The target is a DUF4303 domain-containing protein from Burkholderia.

Target sequence: MNTQDLIEHIAQATAAVFSALKSEHPDEHFYAFALYTDSSAMSVLAAGNSEQALEDILKNADDRSPESDAYYRWASSEWAYEAFHGAEFKGVSKIVRESPDRSNFSKFKADVHAAMIAALRKVDAGGVFGTGADRENIIIFVTITDDDNAEQLENDSAKLLNSPAAYQRFLNRYDVTGS

Starting minibinder sequence: SPMTAKELSKLISERFAGKILTLEQRKEIFIDALEIFKEKGGVLTEKEKVRLGKLHLGEFDPSIDY

Backbone model:
Amino acid sequence: MNTQDLIEHIAQATAAVFSALKSEHPDEHFYAFALYTDSSAMSVLAAGNSEQALEDILKNADDRSPESDAYYRWASSEWAYEAFHGAEFKGVSKIVRESPDRSNFSKFKADVHAAMIAALRKVDAGGVFGTGADRENIIIFVTITDDDNAEQLENDSAKLLNSPAAYQRFLNRYDVTGS
Amino acid sequence: SPMTAKELSKLISERFAGKILTLEQRKEIFIDALEIFKEKGGVLTEKEKVRLGKLHLGEFDPSIDY
Repeated sequence: MNTQDLIEHIAQATAAVFSALKSEHPDEHFYAFALYTDSSAMSVLAAGNSEQALEDILKNADDRSPESDAYYRWASSEWAYEAFHGAEFKGVSKIVRESPDRSNFSKFKADVHAAMIAALRKVDAGGVFGTGADRENIIIFVTITDDDNAEQLENDSAKLLNSPAAYQRFLNRYDVTGS
Repeated sequence: SPMTAKELSKLISERFAGKILTLEQRKEIFIDALEIFKEKGGVLTEKEKVRLGKLHLGEFDPSIDY
């Protein structure tokens, strides 16, 4: 698989989706944006959440403990803008589903995850996620929706993609003692 | 305890791993996994049906008996 070509396709889709998210919800403050896949690497999709959307989710939650609040804040499967503008990723998902490199699946999956991280980094370098304080207030990362070990990829990608200070807050996202 | 949507997705992914599959083959695997999921007490929300369809089939397919 041409990894650079995959990175470019993911980056184009990612930029289109995040720009649409901001333009369609201009009064919302986005605190997180993620690319995700399944553990068979059959698709790539994006998800985002805002403080406003989170507040609406929490109002309807049965459990209002700090642990539950942290779950809804960071579990991308619970976010308001899951698979947002998924059609933008149709070409990317076709590339990964049809790649002959899938026969070496362990390496293929690692290459797809690396391409997702590299694409987010490329989009960020273009200023799409903002600059200064605006950029600092949003965490970008990569996750897997059906893998019990997704947290490792989330932490590793967040470390590569965010400031040390933002990463440290993200790393401790489920540490709610004393809250 | 009932099988979860995450466990269903993992089952589907295990059957897709390392393969190049047509949409028809993916639908067949998806439907077989749904039968196991329902036999194990699983129930999907509307959001979960859409998410799994987009993730594994490329689109939500309302003709499938969830």

All structures and binding outcomes here are computed predictions, not experimental measurements.

## Mutant 1: L55F

If the binder takes on L55F, its engagement with the target will likely be severely impaired. In the starting design, our first template, L55 in helix 3 nestles against the target's Y36 and D38 while its backbone hydrogen-bonds to S43. With phenylalanine, the binder has no reliable predicted position on the target. The site may be too tight for a rigid aromatic ring.

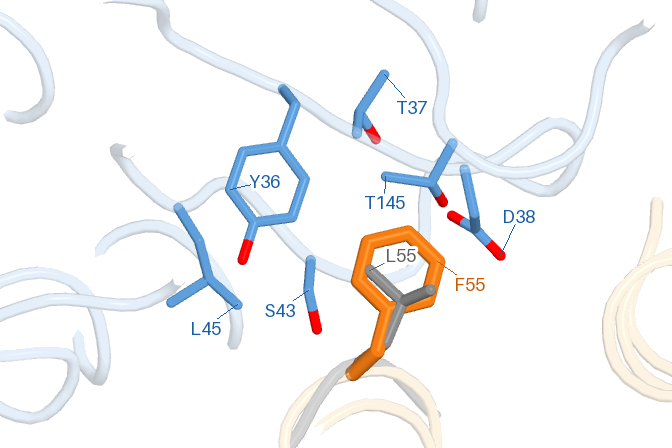
Binder change L55F is shown near target Y36, D38, S43 and L45, with the old side chain gray, the new one orange and target residues blue. These views use one predicted model apiece and draw its polar contacts as dashes; the text follows the consensus of the predictions, so the two can differ.

## Mutant 2: S13L/K47I

The S13L/K47I mutant is predicted to bind far less strongly than the template. S13 in helix 1 hydrogen-bonds to the target's D38 and D146. K47 in helix 3 hydrogen-bonds to the backbone of target W79 and forms a salt bridge with E82. Neither hydrophobic replacement can make such bonds, and no dependable complex emerges. Either change, or both, could be responsible.

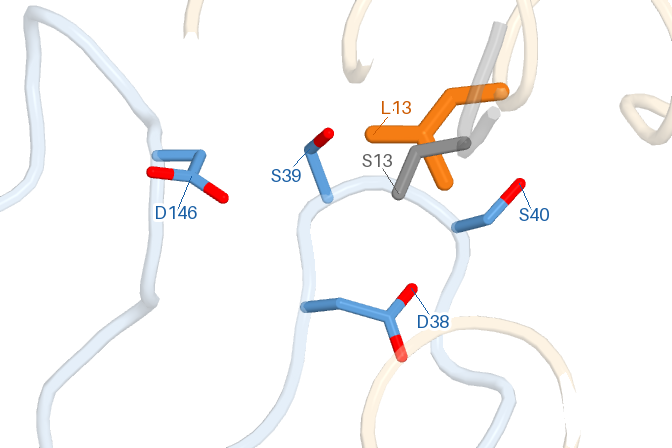
S13L is shown with target D38, S39, S40 and D146.

## Mutant 3: K54Y

Introducing K54Y increases the binder's predicted affinity. The lysine in helix 3 only grazes the target's S43, L45 and A83, whereas tyrosine rests against L45 and G86. A flat ring plausibly covers this nonpolar patch better than a flexible, charged chain.

Its neighbors gain contacts too: binder R51 reaches target Y36, and L55 reaches T37 and L45, although K47 loses its salt bridge to E82. This mutant becomes the template.

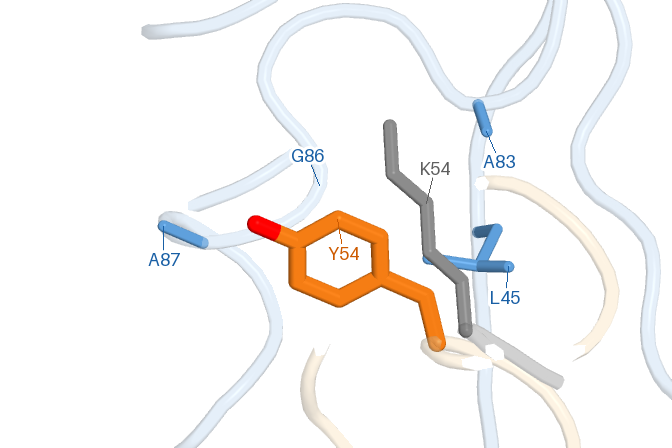
K54Y is shown with target L45, A83, G86 and A87.

## Mutant 4: S9D/H56Y

Put simply, S9D/H56Y should leave the binder sticking about as tightly as before. S9 in helix 1 hydrogen-bonds to target D146, while the new aspartate, which shares that residue's charge, hardly reaches it. In helix 3, tyrosine lies against target D38 just as histidine does.

The backbone of binder A17 and G18 gains hydrogen bonds to target R102, but A17 leaves F105. Gains and losses may cancel, and the template stays.

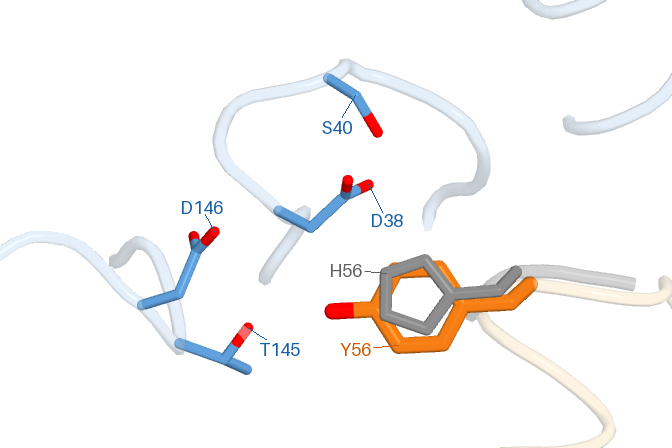
H56Y is shown with target D38, S40, T145 and D146.

## Mutant 5: L23K

Following L23K, predicted affinity holds at about the template's level. Neither leucine nor lysine at this helix 2 position makes lasting contact with the target, which fits the indifference. A salt bridge appears between binder E59 and target K90 without a clear benefit, and the change is not kept.

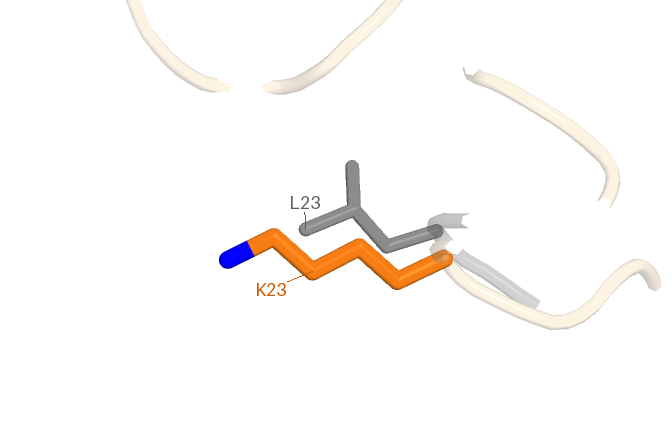
L23K is shown with no target residue close enough to be drawn.

## Mutant 6: I20A

With I20A, engagement with the target will likely be greatly weakened. I20, in the loop after helix 1, leans on the target's E98, while alanine merely brushes R97. Binder A17 also loses target F105, and R26 loses M42. A methyl group seems too small to keep this loop seated, so isoleucine stays.

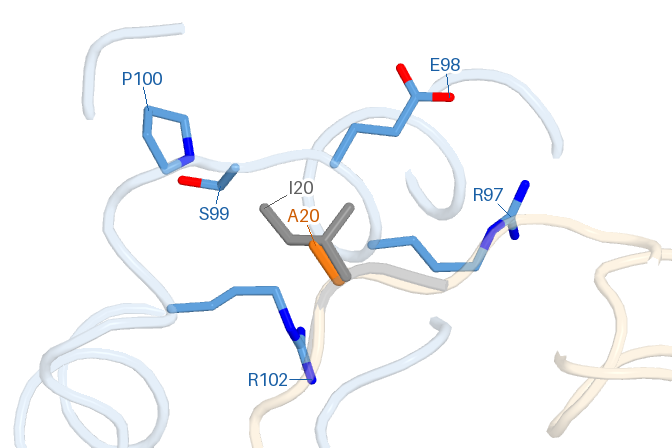
I20A is shown with target R97, E98, S99, P100 and R102.

## Mutant 7: K10R

The K10R mutant is expected to bind about as strongly as the template. Lysine in helix 1 scarcely meets the target's D146 and D148. Arginine hydrogen-bonds to the D146 backbone and forms a salt bridge with D148. Such bonds may gain little over bonds to water, but the contacts alone don't explain the flat result. The template is unchanged.

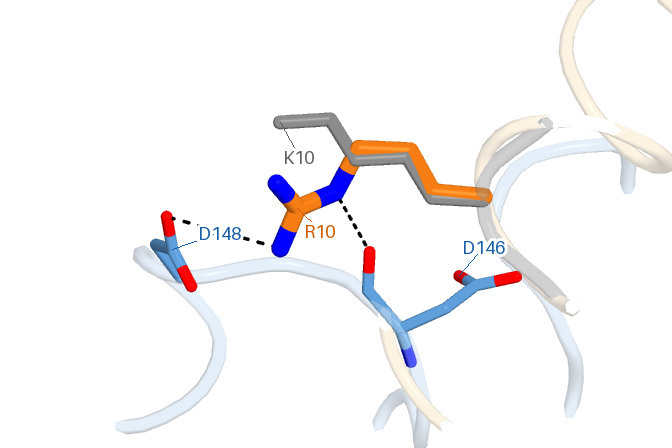
K10R is shown with target D146 and D148.

## Mutant 8: I20H

Introducing I20H lowers predicted affinity. Histidine lies against target R102 in place of isoleucine's partner, E98. The backbone of binder A17 gains a hydrogen bond to R102, but the contacts with target F105 and M42 that vanish with I20A vanish here too. The polar ring may replace only part of isoleucine's greasy bulk, and it is not adopted.

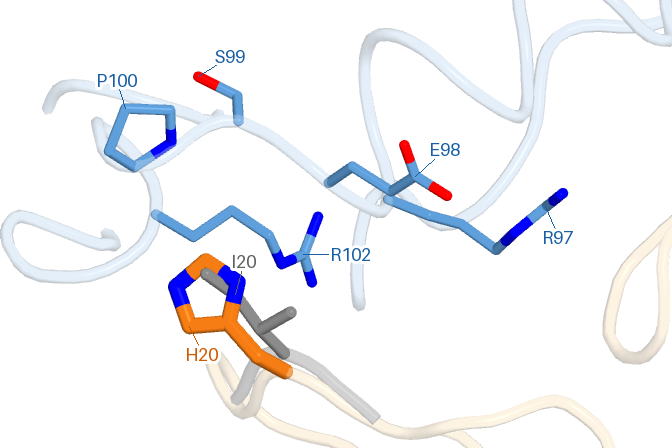
I20H is shown with target R97, E98, S99, P100 and R102.

## Mutant 9: F16M/H56N

In short, F16M/H56N is predicted to make the binder stick more tightly. Methionine in helix 1 keeps phenylalanine's contact with target M42, while asparagine in helix 3 largely gives up histidine's contact with D38. Binder S13 trades its hydrogen bond to target D38 for one to the S40 backbone, and K10 settles against D146.

The slimmer side chains may let the binder seat better, though neither change can be credited alone. Both enter the template.

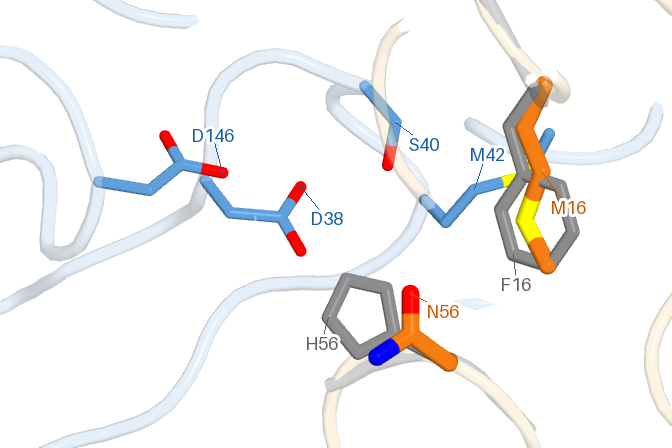
F16M and H56N are shown with target D38, S40, M42 and D146.

## Mutant 10: R51K

After R51K, computed affinity is essentially maintained. Lysine preserves the helix 3 arginine's contact with target Y36 and its salt bridge to E82, and adds a hydrogen bond to T145. A few contacts slip elsewhere, including binder L55's with target T37. Either positive side chain seems to serve, and the template keeps arginine.

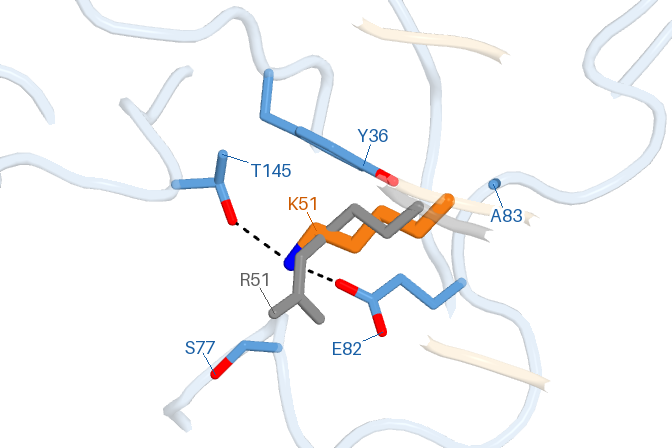
R51K is shown with target Y36, S77, E82, A83 and T145.

## Mutant 11: R26A

If the binder takes on R26A, its engagement will likely be enhanced. R26 in helix 2 presses against the target's R97, putting positive charges side by side. Alanine makes almost no contact, and probably relieves that repulsion.

Binder L21 now forms a backbone-to-backbone hydrogen bond with target R97, the M16 backbone bonds to R102, and I20 reaches P100. Binder K6 and S9 let go of target D146, evidently an affordable loss. R26A joins the template.

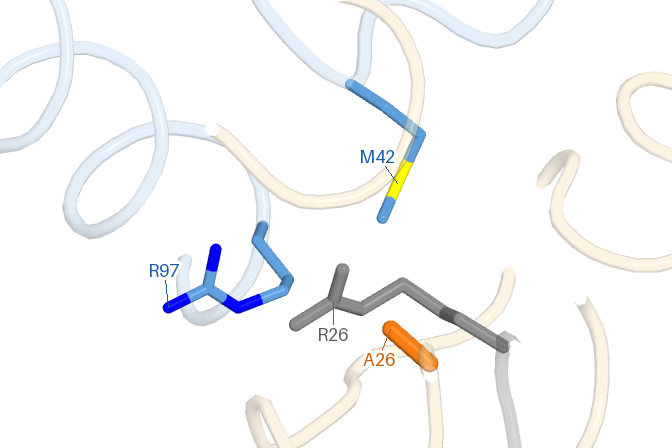
R26A is shown with target M42 and R97.

## Mutant 12: R15K/L23K

The R15K/L23K mutant is modelled to bind about as well as the template. Position 15 in helix 1 stays clear of the target with either side chain. L23 now touches target R97, and lysine keeps that contact while bringing its charge near K90.

Binder E59 loses its salt bridge to target K90, and the L57 backbone its bond to R97. Renewed contacts of binder K6 and S9 with D146 may compensate. Neither change is kept.

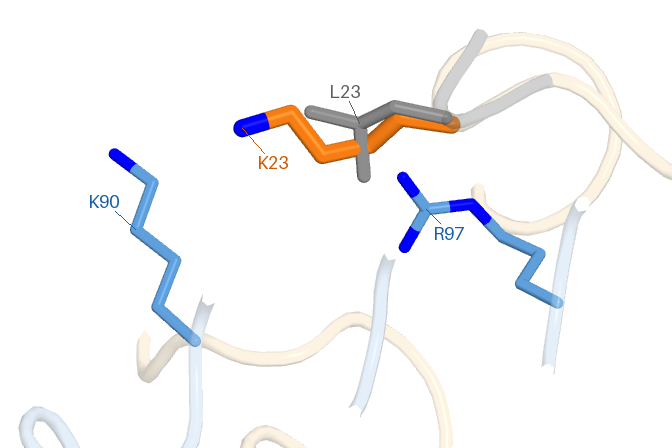
L23K is shown with target K90 and R97.

## Mutant 13: T22W/K47L

Introducing T22W/K47L leaves predicted affinity roughly unchanged. At loop position 22, tryptophan only skims the target's R97 and E98, as threonine does. Leucine at 47 drops the lysine's hydrogen bond to the target's W79 backbone, while binder R51 gains one to the E82 backbone.

The template stays. K47 looks dispensable here, which casts suspicion on S13L in mutant 2, although the template and the replacement at 47 both differ.

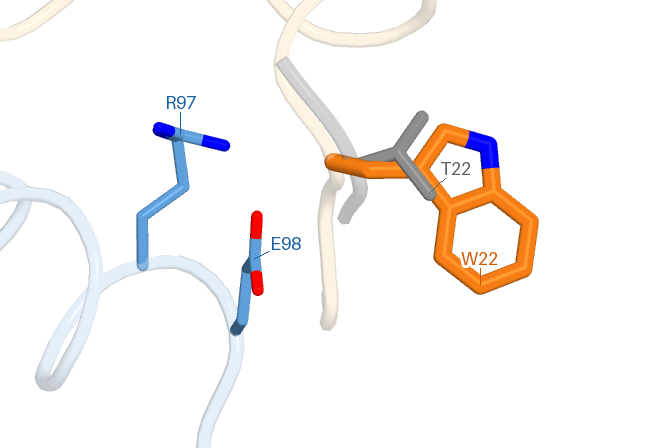
T22W is shown with target R97 and E98.

## Mutant 14: S9K/Y54I

Put simply, S9K/Y54I is expected to make the binder stick much less tightly. Position 9 is at the fringe of target D146 with either residue. Y54 spans the target's L45, G86 and A87, whereas isoleucine reaches L45 and A83 but misses the G86–A87 helix surface. The backbone of binder L57 also loses its bond to target R97.

Losing the ring is the likelier cause, given the result of K54Y, but the changes are not tested separately. Both are dropped.

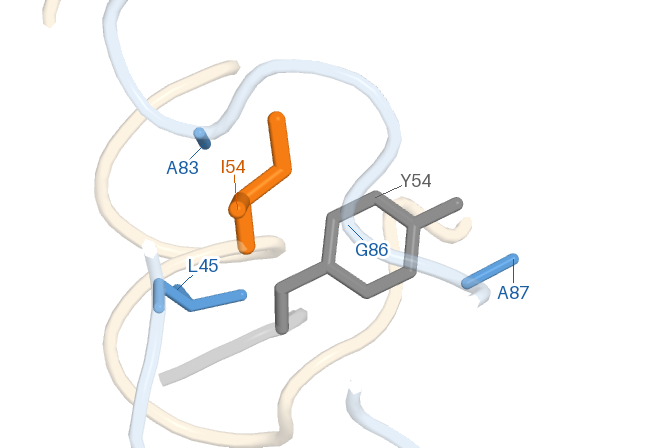
Y54I is shown with target L45, A83, G86 and A87.

## Mutant 15: L23K

Following L23K alone on the current template, predicted affinity is again about the same. Lysine takes over leucine's contact with target R97 and sits near the like-charged K90. Binder L57 loses its backbone bond to R97, while S9 and S13 gain hydrogen bonds to target D146 and S40, respectively. Nearby like charges are apparently not always costly overall. The template keeps leucine.

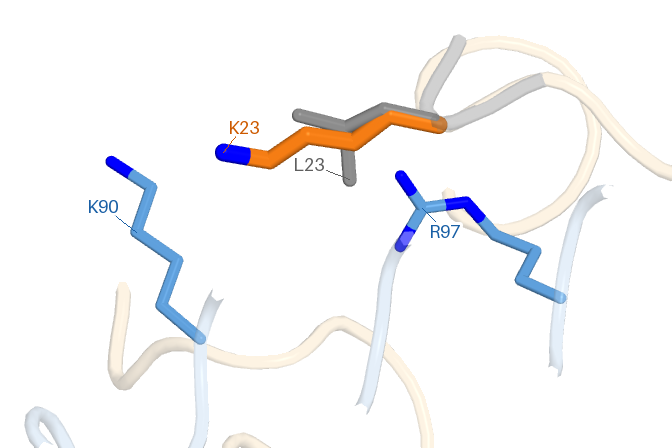
L23K is shown with target K90 and R97.

## Mutant 16: I20W

With I20W, engagement will likely be preserved. Tryptophan covers the target's E98, S99 and P100, as isoleucine does, and extends to S103. Against that, binder S13 and M16 lose hydrogen bonds to target D146 and R102, respectively.

Alongside the alanine and histidine results on an earlier template, this suggests that position 20 needs hydrophobic bulk but gains nothing from exceeding isoleucine. The template is unchanged.

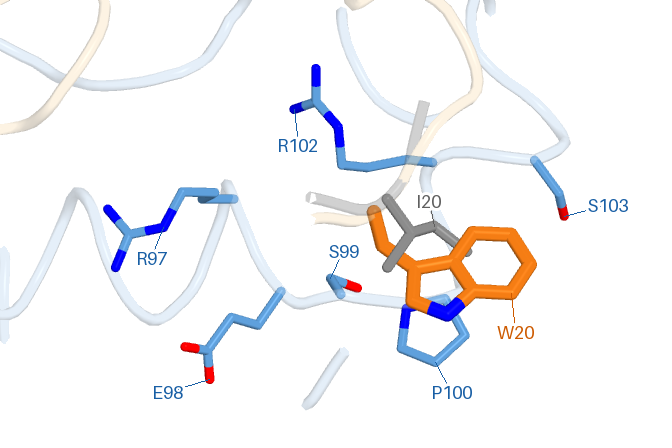
I20W is shown with target R97, E98, S99, P100, R102 and S103.

## Mutant 17: K19A/L57E

The K19A/L57E mutant is predicted to bind far less strongly than the template. K19 in the loop and L57 in helix 3 hydrogen-bond through their backbones to target R102 and R97, respectively. The mutant cannot be placed on the target with any confidence.

Backbone bonds could in principle survive both changes, so the contacts don't explain this result. One or both side chains may help maintain the binder's local shape. Neither change is kept.

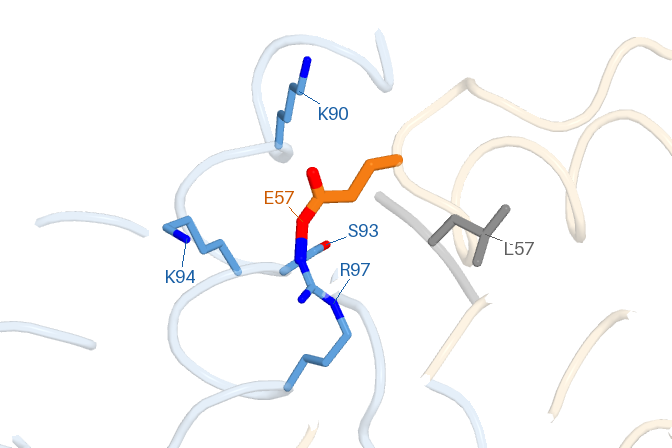
L57E is shown with target K90, S93, K94 and R97.

## What this target wants

The best design is mutant 11, which carries F16M/R26A/K54Y/H56N. It is predicted to bind far better than the starting design, with a confidently modelled interface.

Final sequence: SPMTAKELSKLISERMAGKILTLEQAKEIFIDALEIFKEKGGVLTEKEKVRLGYLNLGEFDPSIDY

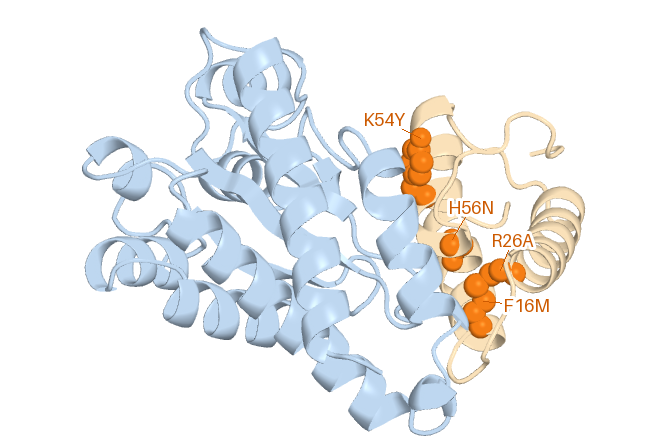
The whole final complex is shown with the target pale blue, the binder pale orange and side chains that differ from the start as orange spheres.

The predictions favor well-fitted nonpolar contacts. In helix 3, that means tyrosine at 54 over the target's L45, G86 and A87, and leucine at 55 against Y36, D38 and L45. In the loop, it means isoleucine or tryptophan at 20 along target E98 to P100. Methionine at 16, against target M42, is favored together with asparagine at 56.

Around these, the models support a small polar serine at 13 near target D146, arginine or lysine at 51 beside E82, and a small uncharged residue at 26 facing R97. Binder M16, K19, L21 and L57 tie their backbones to target R102 or R97. Positions 10, 15, 22 and 23 tolerate the changes tried, with no predicted gain.

The predictions argue against phenylalanine at 55, alanine or histidine at 20, and arginine at 26. They also disfavor S13L/K47I, S9K/Y54I and K19A/L57E, each judged only as a pair.